Scientist: The target is osmotically inducible protein C from Bacillaceae: MNFTMNKNSFSTQLEYGELTISGDETEGFRPFQLLVSAVAVCSGSVFRQIIDKKRISYKDIHISTTVIRDQEQSNKITDITVHFQLIGMNTSEDTIKKVMELTKRNCPIVQSVKDSIRVEETFELIAE
The starting nanobody, numbered sequentially, is: QVQLVESGGGLVQAGGSLRLSCAASGRTSDTGVMGWFRQAPGKEREFVAAILWFVGTTYYADSVKGRFTISRDNAKNTVYLQMNSLKPEDTAVYYCAAGGEFQTSSGYIDAAYWGQGTQVTVSS

The two are predicted to dock like this:
């Protein structure tokens, strides 16, 4: 990947398009949010792939994050909770717990950060 | 839109106990951290306690560890602060806060929402 400096950001050209990154949210996507997004969406994608392979029906999957940082260690991210709202998902909580464990083991981004960041995955079943 | 309403403040003698409540209306998934802060006259606002809503993990300022307990009631969307063995130094306005990020060393919550505060006065 190659990054070009702008006045208040850096940009790179990726297959999907240009990505502009800045610590200033008015000038680009923040590095902190990109890291959290990578963890969340990697988990979400692996979870959905497993659910689809099991032929479990659902209406929607919504993902939110809770982030813990340590200011004394340069504001590093120490914990990310990835919370899944599973809308209209037709299966048991025991099945979802097993899928969550498999998701965590099979997500490359979670596995890449697990020694520095505690990643927890939680869920709730929501009626359609 | 989330609204935070504190209650349970008052006057109590040193060594006594008080329980603060923070009821959240309209709570959303972006309020995964809730906590308590306090501000005494002539001092900066300081962190007291925080709870991670979805996992239940708790954090405390050193000055209140062992005396204060933060907890939650999912059905009521309410966070509690049980304050025991109160000291005159605990006298402050206590604020509830909610957000999606917590900084452990500074005790900072990147709060989208704040309550209006409730007064706690501990007499000697």
């Amino acid at each position: 990947m190659n990054f070009t400096m702008n006045k208040n950001s850096f940009s790179t050209q990726l297959e999907y398009g240009e990505l502009t990154i800045s610590g200033d949210e008015t000038e680009g996507f923040r590095p902190f949010q990109l890291l959290v997004s990578a963890v969340a969406v990697c988990s979400g994608s692996v979870f959905r792939q497993i659910i689809d392979k099991k032929r479990i029906s659902y209406k929607d999957i919504h993902i939110s994050t809770t982030v813990i940082r340590d200011q004394e260690q340069s504001n590093k991210i120490t914990d990310i909770t990835v919370h899944f709202q599973l809308i209209g998902m037709n299966t048991s909580e025991d099945t979802i717990k097993k899928v969550m464990e498999l998701t965590k083991r099979n997500c490359p981004i979670v596995q890449s950060v697990k020694d520095s960041i505690r990643v927890e995955e939680t869920f709730e079943l929501i009626a359609e | 839109q989330v609204q935070l309403v504190e209650s349970g403040g008052g006057l109590v003698q040193a060594g006594g106990s008080l329980r603060l409540s923070c009821a959240a209306s309209g709570r959303t998934s972006d309020t995964g951290v809730m906590g308590w802060f306090r501000q005494a006259p002539g001092k900066e606002r300081e962190f007291v306690a925080a709870i991670l809503w979805f996992v239940g993990t708790t954090y405390y300022a050193d000055s209140v560890k062992g005396r204060f307990t933060i907890s939650r009631d999912n059905a009521k969307n309410t966070v509690y602060l049980q304050m025991n063995s109160l000291k005159p130094e605990d006298t402050a306005v206590y604020y509830c806060a909610a957000g999606g990020e917590f900084q452990t060393s500074s005790g900072y919550i990147d709060a989208a929402y704040w309550g209006q505060g409730t007064q706690v006065t501990v007499s000697s």

Colleague: All structures and binding outcomes here are computer predictions, not measurements.

Scientist: Is binding impaired by T57D/E101Y/T104R in the nanobody?

Colleague: No, predicted binding is enhanced, making this the running best. In CDR2, D57 gains a salt bridge to target R118, despite lying near target D79. In CDR3, R104 pairs with that aspartate and rests against target I68, while Y101 trades a salt bridge with target R69 for packing against target V67 and R69. Any of these could contribute.

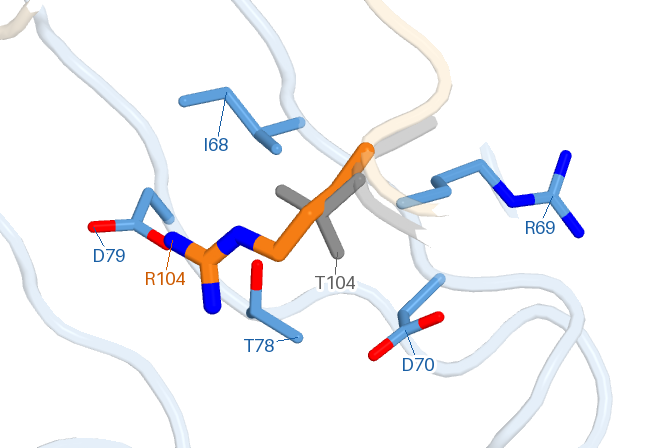
T104R, with the old side chain gray, the new one orange, and target I68, R69, D70 and D79 blue. Only one of the repeated predictions is pictured each time, with dashes for its possible hydrogen bonds; the discussion ignores those that don't recur across predictions.

Scientist: L52Q/F54I would impair recognition of the target. True?

Colleague: True, modelled recognition suffers. Q52 gives up leucine's contact with target I68, instead meeting target T66 and hydrogen-bonding to target T81. I54 still touches target H83 and T122, though perhaps less snugly than a flat ring.

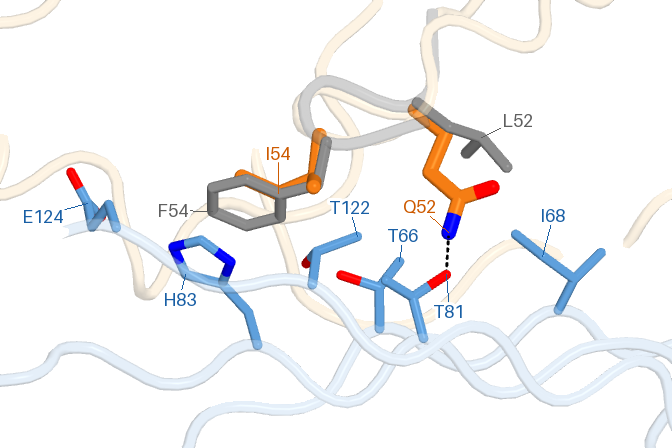
L52Q/F54I with target T66, I68, T81, H83 and T122.

Scientist: What verdict would you give Y59I/Q103A?

Colleague: Very unfavourable; predicted binding drops sharply. A103 still touches target Q71 but loses glutamine's hydrogen bonds to target N75 and the backbone of target D70 and Q71. I59 also loses tyrosine's faint contact with target I68.

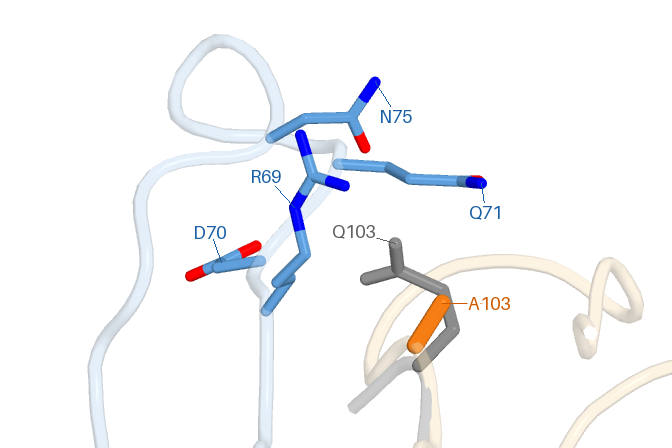
Q103A with target D70, Q71 and N75.

Scientist: Could V33T/F102W/R104Y boost binding?

Colleague: No, it is expected to reduce binding greatly. No reliable bound arrangement emerges, so new contacts can't explain why. Tryptophan may be too bulky where F102 meets target I68, and tyrosine cannot reproduce R104's salt bridge to target D79.

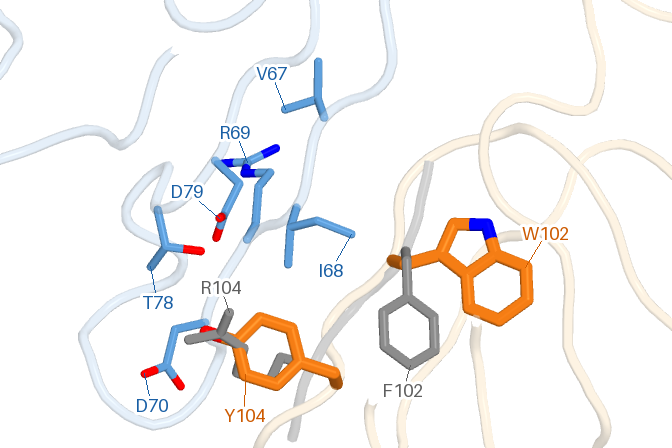
F102W/R104Y with target V67, I68, R69 and D79.

Scientist: Does S29Y/F102V impair binding?

Colleague: Yes, the prediction is weaker binding. Y29, in CDR1, loses a backbone hydrogen bond to target S64. V102 keeps its backbone bonds to target V67 and R69 and its contact with target I68, but offers less surface. Elsewhere, binder F54 and V55 lose contact with target T122 and E120, respectively, although binder D110 gains a salt bridge to target R30.

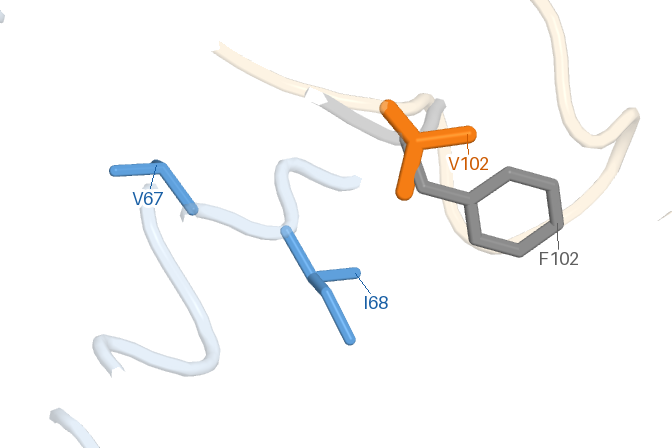
F102V with target V67 and I68.

Scientist: Suppose I say F54E/S105N would impair recognition. Is that true?

Colleague: True, and severely so in the prediction, which yields no trustworthy complex. Previously, F54 lay against target H83 and T122, and S105 hydrogen-bonded to target D70. Putting a charge where a ring packed could be costly, but that is inference.

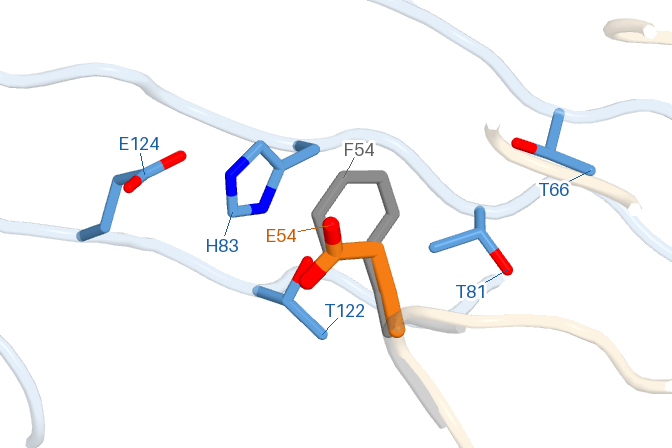
F54E with target H83, T122 and E124.

Scientist: How would you judge G100K/S105G?

Colleague: Favourably; computed binding goes up, and this becomes the running best. K100 keeps glycine's backbone bond to target V67. G105 gives up serine's hydrogen bond to target D70, but its neighbours R104 and S106 gain backbone bonds to target Q71. Glycine's flexibility may let the loop settle there.

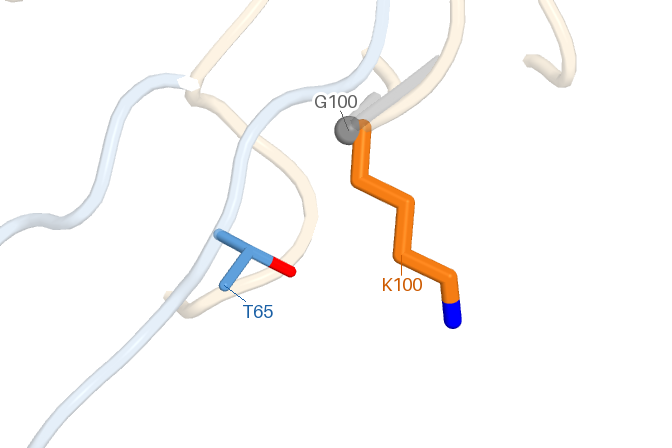
G100K with target T65.

Scientist: Might K100G/Y101E/G105S strengthen binding?

Colleague: No, these reversions are predicted to weaken it greatly. S105 regains its bond to target D70, but G100 and F102 both lose backbone bonds to target V67. Where tyrosine packed, E101 only grazes target F32 and R69. The loop's pairing with the target strand seems to loosen.

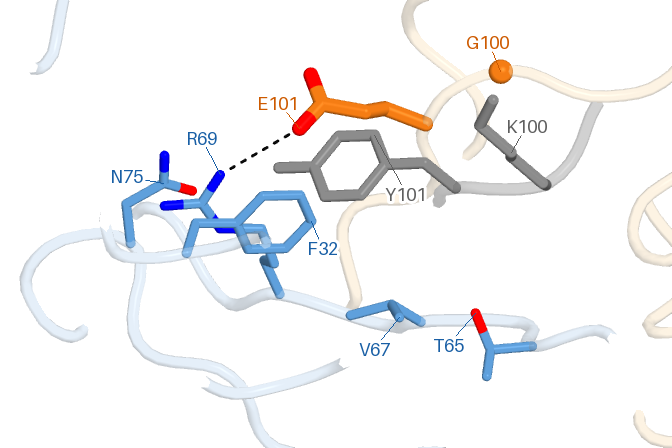
K100G/Y101E with target F32, T65, V67 and R69.

Scientist: Is binding harmed by D30E/L52K?

Colleague: Not at all; modelled binding improves, and this is now the running best. K52 preserves leucine's contact with target I68 and adds salt bridges to target D79 and E120, despite nearby target R118. Lysine's hydrocarbon stem and charged tip plausibly suit this mixed surface. Binder position 30 makes no lasting contact before or after.

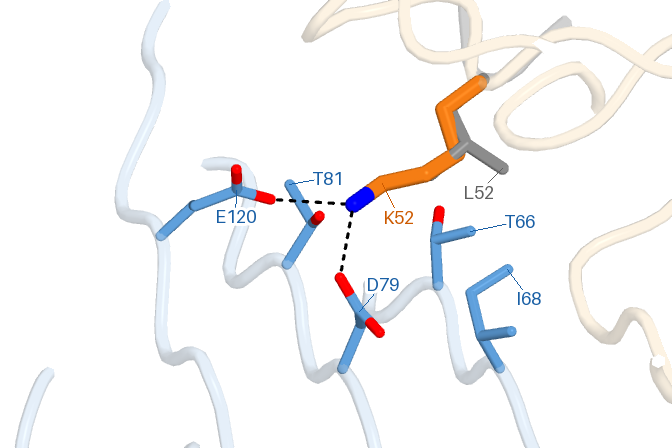
L52K with target I68, D79 and E120.

Scientist: True or false: G32L/K52S/Y101S would impair recognition?

Colleague: True, predicted recognition declines. L32 gains packing against target T66, but S52 loses all of lysine's contacts. S101 keeps only target V67, where tyrosine also reached target F32 and R69. Both serines are probably too short.

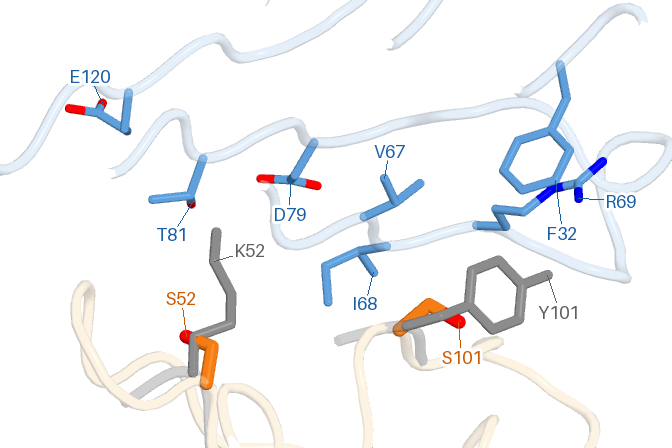
K52S/Y101S with target F32, V67, I68, R69, D79 and E120.

Scientist: What is your verdict on D57T/K100G/Y101E?

Colleague: Strongly unfavourable; computed binding falls steeply. T57 loses the salt bridge to target R118, while G100 keeps its backbone bond. E101 forms a salt bridge with target R69 but leaves target F32 and V67, suggesting that an ion pair here may not replace broad aromatic packing.

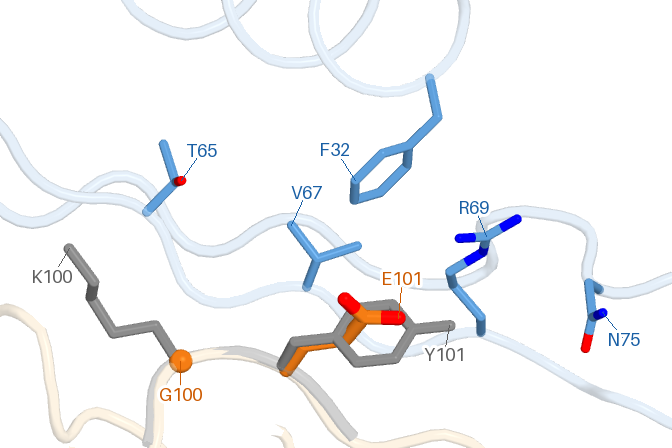
K100G/Y101E with target F32, T65, V67 and R69.

Scientist: Could S29R/F102Y raise affinity?

Colleague: No, predicted affinity is far lower. Neither new residue holds on to the target, so position 102 loses its backbone bonds to target V67 and R69 and its packing against target I68. The added hydroxyl may not fit, though R29 could share the blame.

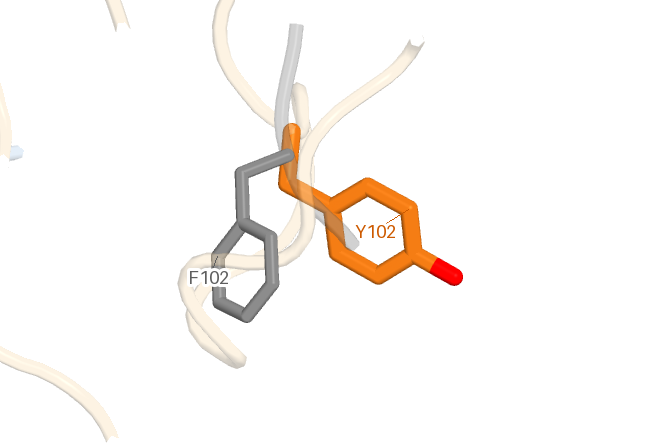
F102Y, with the old binder laid onto the new pose and no target residue close enough to draw.

Scientist: Is binding impaired by S29Q/D57I?

Colleague: Yes, heavily, according to the prediction. I57 touches target R118 but cannot pair with its charge as aspartate did. Q29's packing against target Q85 and a new salt bridge from binder R104 to target D70 apparently don't compensate.

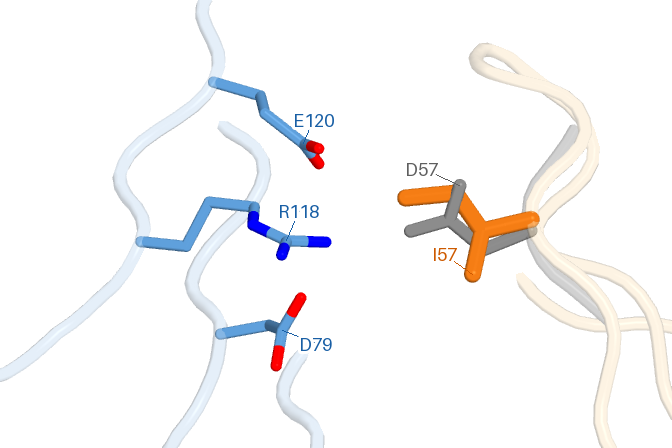
D57I with target D79, R118 and E120.

Scientist: F54M/K100L/Y101H would impair recognition. Is that so?

Colleague: Yes, modelled recognition is far poorer, and the binder's placement is too uncertain to read contacts from. Methionine removes the ring lying against target H83 and T122, and histidine shrinks the one against target F32, V67 and R69, so lost packing is one possible cause.

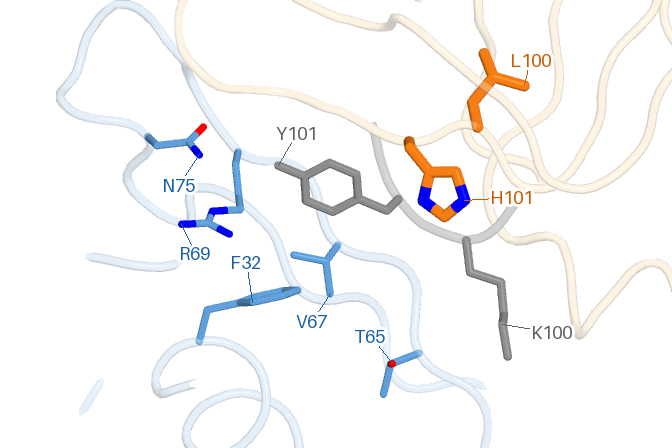
K100L/Y101H laid onto the earlier design's pose, with target F32, T65, V67 and R69.

Scientist: How do you rate D57G/R104E/G105R?

Colleague: Very unfavourable; expected binding plunges. G57 loses the salt bridge to target R118. E104 brings negative charge near target D70, probably repelling it, and both E104 and S106 lack the earlier backbone bonds to target Q71. R105 rests against target E72 without a salt bridge.

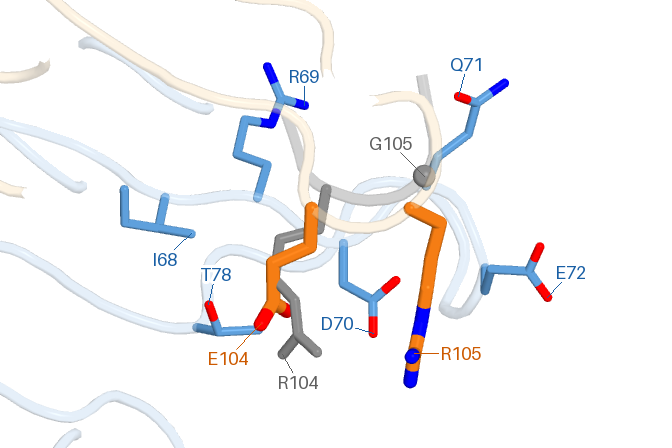
R104E/G105R with target I68, D70, Q71 and E72.

Scientist: Which design comes out best overall?

Colleague: The one carrying D30E/L52K/T57D/G100K/E101Y/T104R/S105G, predicted to bind far better than the start, with a confidently modelled interface: QVQLVESGGGLVQAGGSLRLSCAASGRTSETGVMGWFRQAPGKEREFVAAIKWFVGDTYYADSVKGRFTISRDNAKNTVYLQMNSLKPEDTAVYYCAAGKYFQRGSGYIDAAYWGQGTQVTVSS

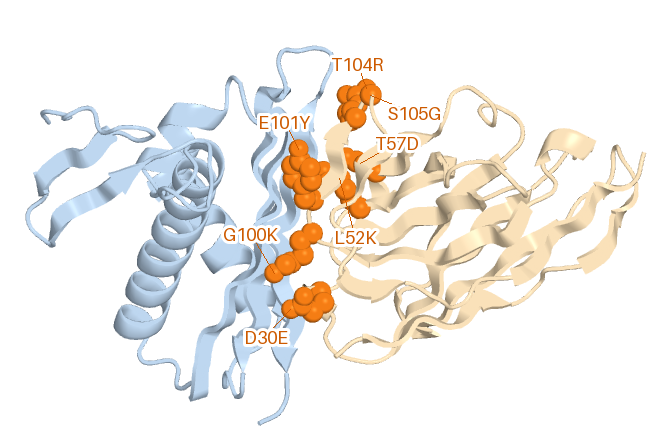
The final complex, with the target pale blue, the binder pale orange, and side chains that differ from the start as orange spheres.

Scientist: What does this target want from a binder?

Colleague: The predictions favour a CDR3 whose backbone, at positions 100, 102 and 104, pairs with target V67, R69 and Q71. Along it, they favour aromatic Y101 and F102 for packing, polar Q103 for bonding to target N75, long R104 against target I68 and D70, and flexible G105. K100 accompanies these, though the contacts don't explain its side chain's role.

In CDR2, they favour a ring at 54 against target H83 and T122, plus complementary charges: K52 for target D79 and E120, and D57 for target R118.

Because the mutations come in groups, individual preferences are inferred. Still, the predictions argue against replacing F54 or F102, even conservatively, shortening the side chains at 52, 101 or 103, removing the negative charge at 57, or placing one at 104.